# A nanobody against an archaeal ArsR family regulator

The starting design is a nanobody (VHH) whose three binding loops rest on a mostly helical surface of an ArsR family transcriptional regulator from a Thermoprotei archaeon. All structures and effects described here are computed, and none is confirmed by experiment.

Target sequence: MSEEYSRLVGNIALREIINSLKSGEKTVNAIVEDLKKVSPSGITPLAVELYLWLLQQKGYVQAKGSGPNATYTITDKWKELESKAAK

Starting nanobody: QVQLQESGGGLVQPGGSLRLSCAASGSTSRIPIMGWYRQAPGKQREQVATISRSGIAEYADSVKGRFTISRDNAKNTVYLQMNSLKPEDTAVYYCNALVLVALLDFEDSWGQGTQVTVSS

Backbone model:
Amino acid sequence: MSEEYSRLVGNIALREIINSLKSGEKTVNAIVEDLKKVSPSGITPLAVELYLWLLQQKGYVQAKGSGPNATYTITDKWKELESKAAK
Amino acid sequence: QVQLQESGGGLVQPGGSLRLSCAASGSTSRIPIMGWYRQAPGKQREQVATISRSGIAEYADSVKGRFTISRDNAKNTVYLQMNSLKPEDTAVYYCNALVLVALLDFEDSWGQGTQVTVSS
Repeated sequence: MSEEYSRLVGNIALREIINSLKSGEKTVNAIVEDLKKVSPSGITPLAVELYLWLLQQKGYVQAKGSGPNATYTITDKWKELESKAAK
Repeated sequence: QVQLQESGGGLVQPGGSLRLSCAASGSTSRIPIMGWYRQAPGKQREQVATISRSGIAEYADSVKGRFTISRDNAKNTVYLQMNSLKPEDTAVYYCNALVLVALLDFEDSWGQGTQVTVSS
């Protein structure tokens, strides 16, 4: 559990995607715009969606809707994982 | 394991069109991204187009506006519509699937390739 948290947040892109979603529900394109603010090279929408798909498989993120305009939120499962690891 | 089967290649005149198809089988639930790459003789394999499950696509600059990638998740199939073909598009086209194999580990799966030849 804490090892999983460390591996996920050790990935800079995953960490920044999660940070973007802490301010609320967002589309892929909105997340991409947030990440441009913290990385000069940015990240592609495809890469963001790859990592969102990964987080969904683990239950840490959930989507509303489908297709390119789907929005994403952090789940209680992620909040619990982060809370346990942050001590 | 994931297996990929391409079809739709062939010989076409400049300005013509072809539609490539690639069906995935096996562990298809673990495939977030599919795409097409190409390799001309003596050159390195290069990205042509890639697409996510939700339909977000990326294209090589050389094919933008001429090629369109699409994906049918129910059939686990990716398509490449190639319009306004040029001799420089001549290559073996390979289907690709990015497959999740561990928590943060992905591996590429490749088809055997289909020849596209654009010749006057």

Residues are numbered sequentially along each chain, without an antibody scheme. In CDR1, P32 and I33 together cover target L46, L50 and W53. In CDR2, S52 and S54 hydrogen-bond to target E49, I56 lies against target V28, P45 and E49, and E58 hydrogen-bonds to target T44. In CDR3, L98, L100 and F106 share the patch formed by target L50, W53 and L54, while L103 and L104 reach toward target R7.

## CDR3 and the rim of CDR2

The predicted effect of L100Y is favorable for binding. Tyrosine keeps the leucine's contacts with target W53 and L54, and its ring may suit that patch better. Nearby, binder L103 gains a backbone hydrogen bond to target R7 and a contact with L8, while binder L104 leaves target L54. This variant becomes the baseline, the design on which further substitutions are made.

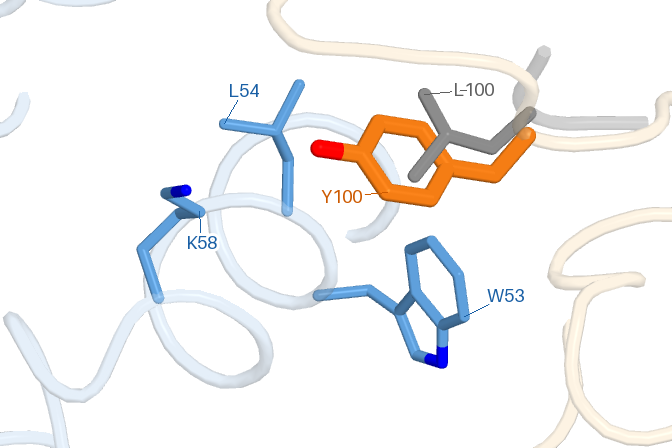
L100Y beside target W53, L54 and K58, with the old side chain gray, the new one orange and target residues blue. Only one of the repeated predictions is pictured each time, with dashes for its possible hydrogen bonds; the text follows the consensus of the predictions, so the two can differ.

Were the binder to take on I56G/L103F, the expected result would be weaker binding. Glycine gives up the isoleucine's packing against target V28, P45 and E49, and F103 loses target E4 and the backbone bond to R7. Either loss could be responsible, and neither substitution is kept.

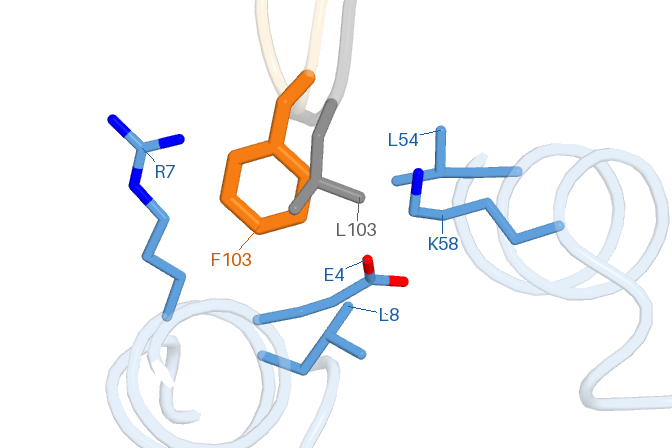
L103F with target E4, R7, L8, L54 and K58.

S52E is a large predicted loss for binding. The serine hydrogen-bonds to target E49, whereas the variant cannot be placed reliably on the target. A longer side chain may crowd this spot, and its negative charge would probably repel E49.

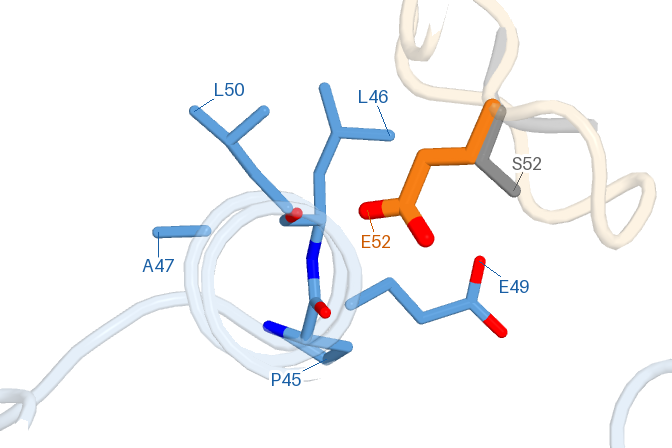
S52E laid onto the earlier design's pose, near target L46, E49 and L50.

Against the baseline, the E58N/L103M variant ranks far lower for predicted binding. Binder E58 normally meets target T44 and L46, and L103 meets target E4, R7, L8 and K58. No dependable complex emerges, so this pair alone cannot show which change does the damage.

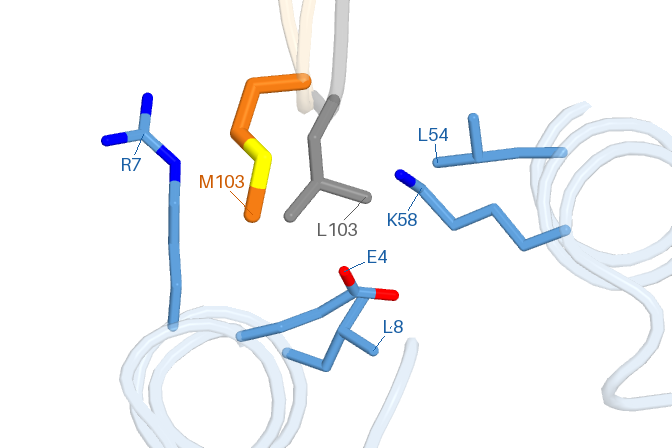
L103M, from the E58N/L103M pair, with target E4, R7, L8 and K58.

The computed effect of P32V/F106Y is strongly unfavorable for binding. Both original residues touch target L50, and the variant has no trustworthy bound arrangement. Losing proline's rigidity or bringing a hydroxyl onto a nonpolar patch could each explain this.

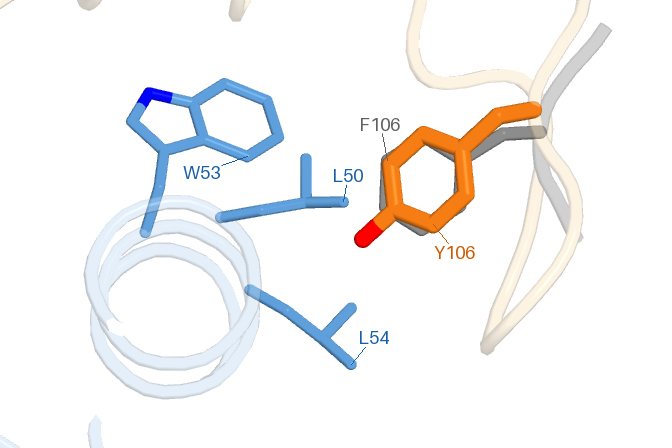
F106Y beside target L50, W53 and L54.

With L103M alone, the binder would be expected to bind about as well as before. Methionine keeps target E4 and R7 but loses L8, K58 and the backbone bond, so those contacts appear dispensable here. This points to E58N as the likely cause of the earlier pair's decline. The baseline retains leucine.

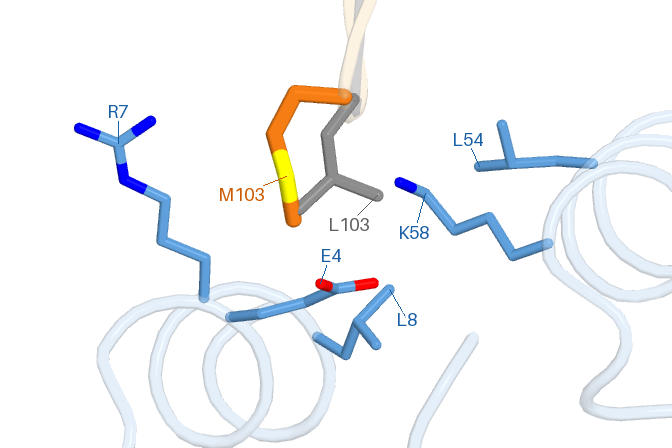
L103M alone, with target E4, R7, L8 and K58.

## Along the target helix from E49 to K58

S54A/Y100W is a predicted gain for binding. Alanine trades the serine's hydrogen bond to target E49 for simple contact and stays against G67. Tryptophan keeps target W53 and exchanges L54 for Q57 and K58, while binder L103 loses its backbone bond to target R7. The larger ring may cover the helix better, though the two contributions cannot be separated. Both substitutions enter the baseline.

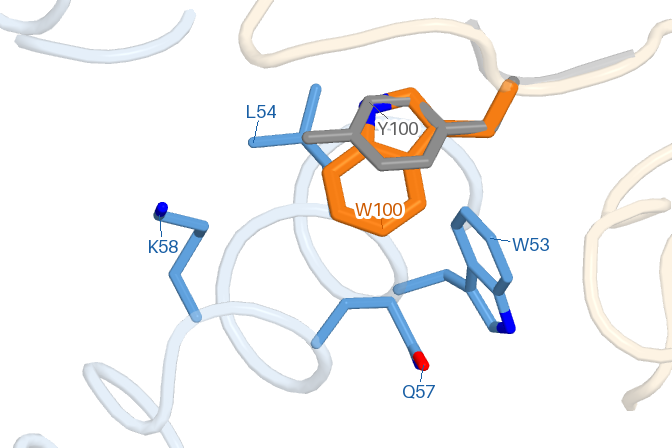
Y100W with target W53, L54, Q57 and K58.

Compared with this baseline, the L103P variant ranks lower for modelled binding. Leucine lies against target E4, R7 and L8, whereas proline only grazes target L54 and K58. Since methionine is tolerated, the position probably needs reach or backbone freedom that proline lacks.

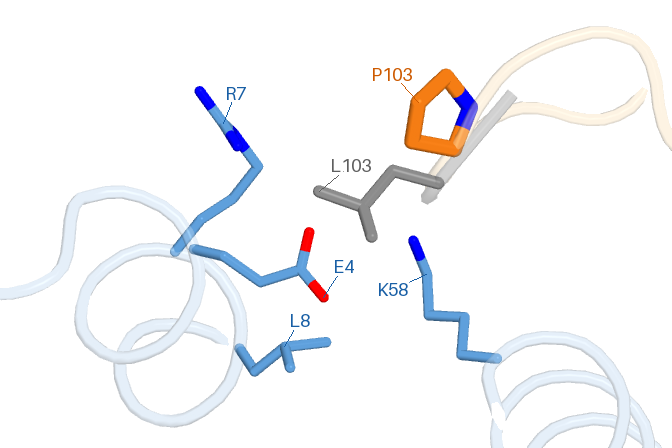
L103P with target E4, R7, L8 and K58.

The predicted effect of S52N/I56W is strongly unfavorable for binding. Asparagine hydrogen-bonds to target E49, tryptophan exchanges target L46 for P68, and binder A54 loses touch with E49. These modest shifts do not explain so large a drop, although crowding at binder position 52 would fit the S52E result.

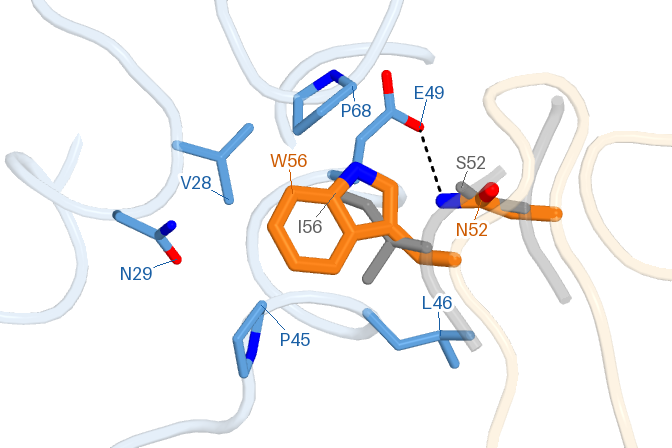
S52N/I56W with target V28, N29, P45, L46, E49 and P68.

Were the binder to adopt A54W, predicted binding would weaken. Tryptophan keeps the alanine's contacts and adds target S66 and hydrogen bonds to E49, and binder D105 forms a salt bridge with target R7. Binder I56 loses target V28, but the contacts offer no clear explanation. A busier interface is not necessarily a better one.

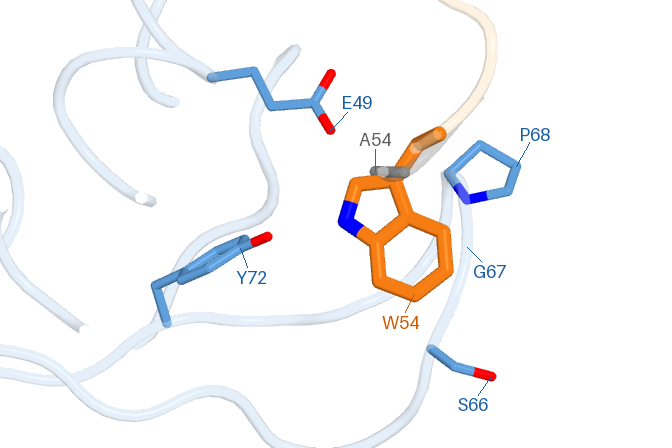
A54W beside target E49, S66, G67, P68 and Y72.

A54S/E58R is a large computed loss for binding, and the variant finds no reliable placement. Serine at binder position 54 is compatible with earlier designs, so suspicion falls on arginine, which replaces the glutamate bonded to target T44 with a longer, oppositely charged group. Its effect is not isolated, however.

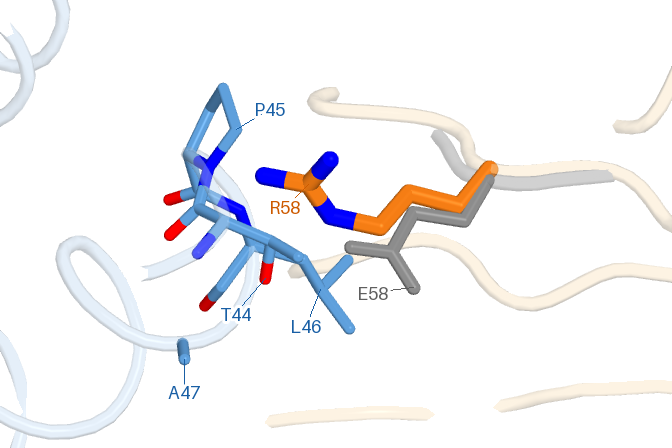
E58R laid onto the earlier design's pose, near target T44, P45, L46 and A47.

Set against the baseline, T50I/F106L ranks far lower for predicted binding. Binder I50 presses on target L46, which threonine only skims, and L106 keeps target L50 but loses L54. Binder I56 also comes away from target P45 and L46. A displaced CDR2, the missing aromatic ring, or both may be the cause.

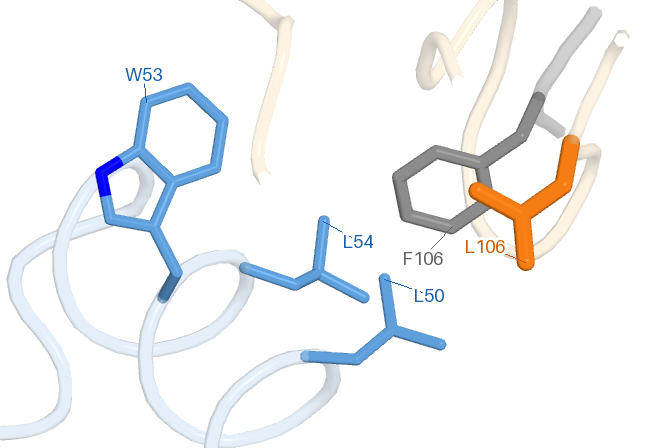
F106L beside target L50, W53 and L54.

## Around target E49, R7 and L46

The modelled effect of S52G is favorable for binding. Serine rests against target E49 in the baseline, while glycine makes almost no contact. Instead, the backbones of binder R53 and A54 now hydrogen-bond to E49, and binder I56 reaches target P68. Removing the side chain plausibly lets the loop close around the carboxylate. S52G joins the baseline.

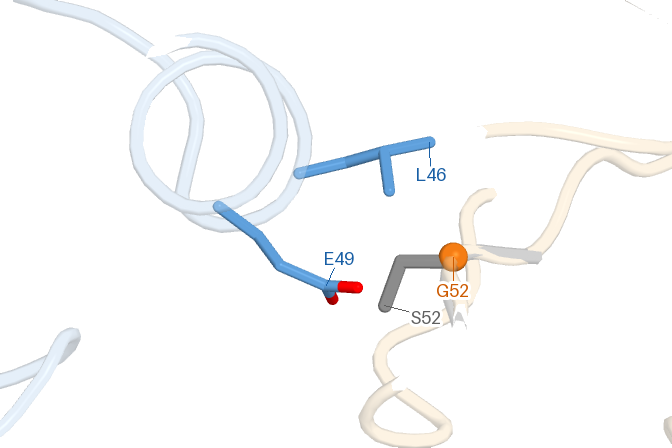
S52G beside target L46 and E49.

If the binder took on L104R, a loss of binding strength would be expected. Arginine keeps target L14, adds N11 and hydrogen-bonds to the backbone of R7. Meanwhile, binder W100 shifts from target K58 to L54, and binder F106 loses that leucine. The new bond may not repay these shifts or the cost of partly burying a charge.

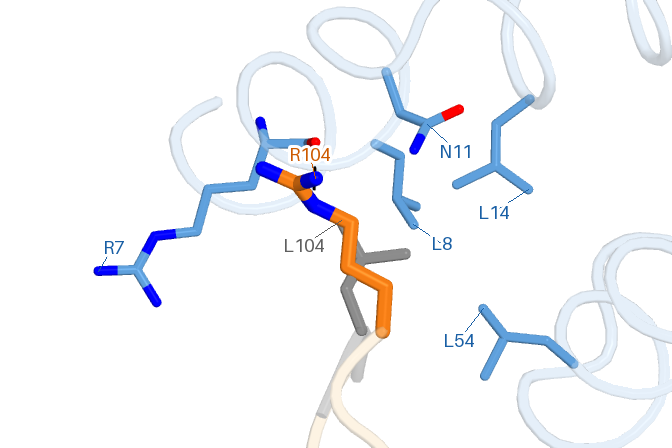
L104R with target R7, L8, N11, L14 and L54.

G52H is a large predicted loss for binding. Glycine sits just at the edge of contact with target L46 and E49, and with histidine no credible complex forms. The ring probably occupies space the loop needs to approach E49, consistent with the other enlargements here.

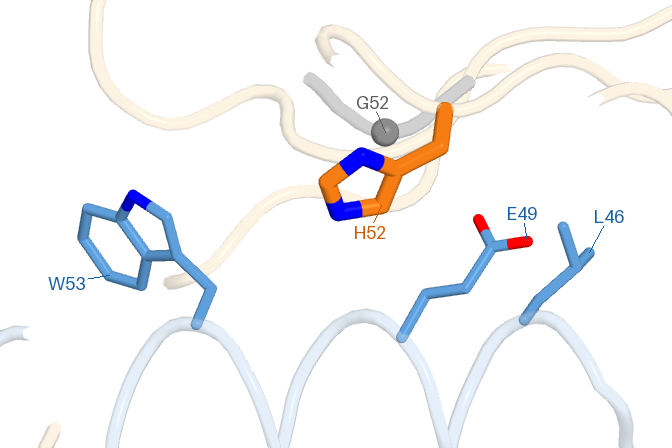
G52H near target L46, E49 and W53.

The G55R variant ranks about level with the baseline for computed binding. Glycine scarcely meets target E49, and arginine only brushes E49 and P68. The side chain presumably points mostly into solvent, and the substitution is not kept.

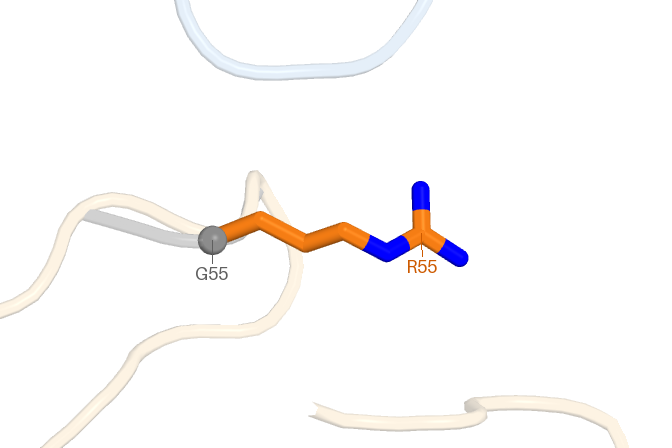
G55R, with no target residue close enough to be drawn.

The predicted effect of I33W/I56W is roughly neutral for binding. W33 keeps target L46 and L50 and adds a hydrogen bond to the L46 backbone, while W56 adds target N29 and E49. The extra contacts bring no net benefit, so both isoleucines stay. Tolerance of W56 here suggests that S52N drives the loss in S52N/I56W, though the backgrounds differ.

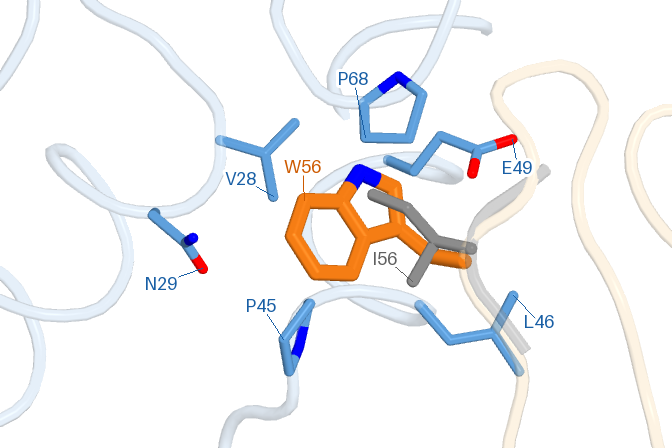
I56W with target V28, N29, P45, L46, E49 and P68.

Were the binder to carry T50N, predicted binding would hardly change. Threonine and asparagine both make only glancing contact with target L46, so exchanging these small polar groups probably alters little. Threonine stays.

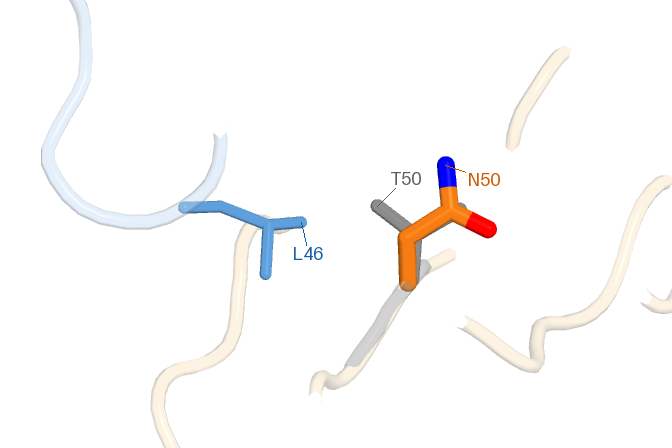
T50N beside target L46.

## The interface as a whole

The best design carries S52G/S54A/L100W and ranks far above the starting nanobody for predicted binding, with a confidently modelled interface.

Final nanobody: QVQLQESGGGLVQPGGSLRLSCAASGSTSRIPIMGWYRQAPGKQREQVATIGRAGIAEYADSVKGRFTISRDNAKNTVYLQMNSLKPEDTAVYYCNALVWVALLDFEDSWGQGTQVTVSS

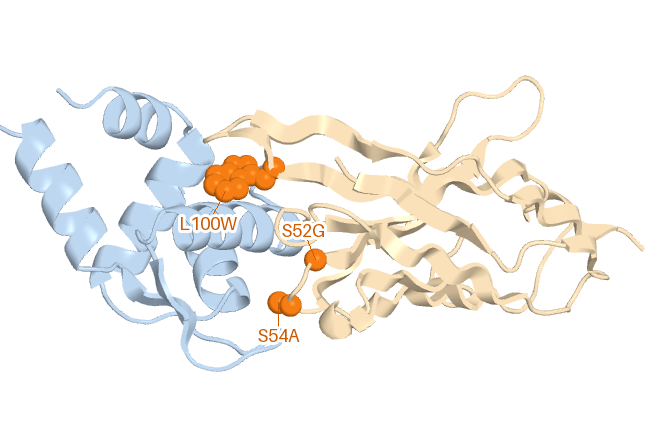
The final complex, with the target pale blue, the binder pale orange and side chains that differ from the start as orange spheres.

The predictions favor a nonpolar cover over target L46, L50, W53 and L54, supplied by binder P32, I33, L98, F106 and a large aromatic residue at position 100. They also favor glycine at binder position 52, where the absent side chain seems to let the CDR2 backbone bond to target E49, and alanine over tryptophan at position 54. At the edges, the preferred binder has a substantial hydrophobic side chain at 56, glutamate at 58 facing target T44, leucine or methionine at 103, and leucine at 104.

The clearest thing to avoid is a side chain larger than serine at binder position 52, followed by tryptophan at 54, proline at 103 and arginine at 104. Replacing binder P32, E58 or F106 also looks risky, although that evidence comes only from paired substitutions. On this surface, the predictions favor a close fit of the loops over simply adding contacts.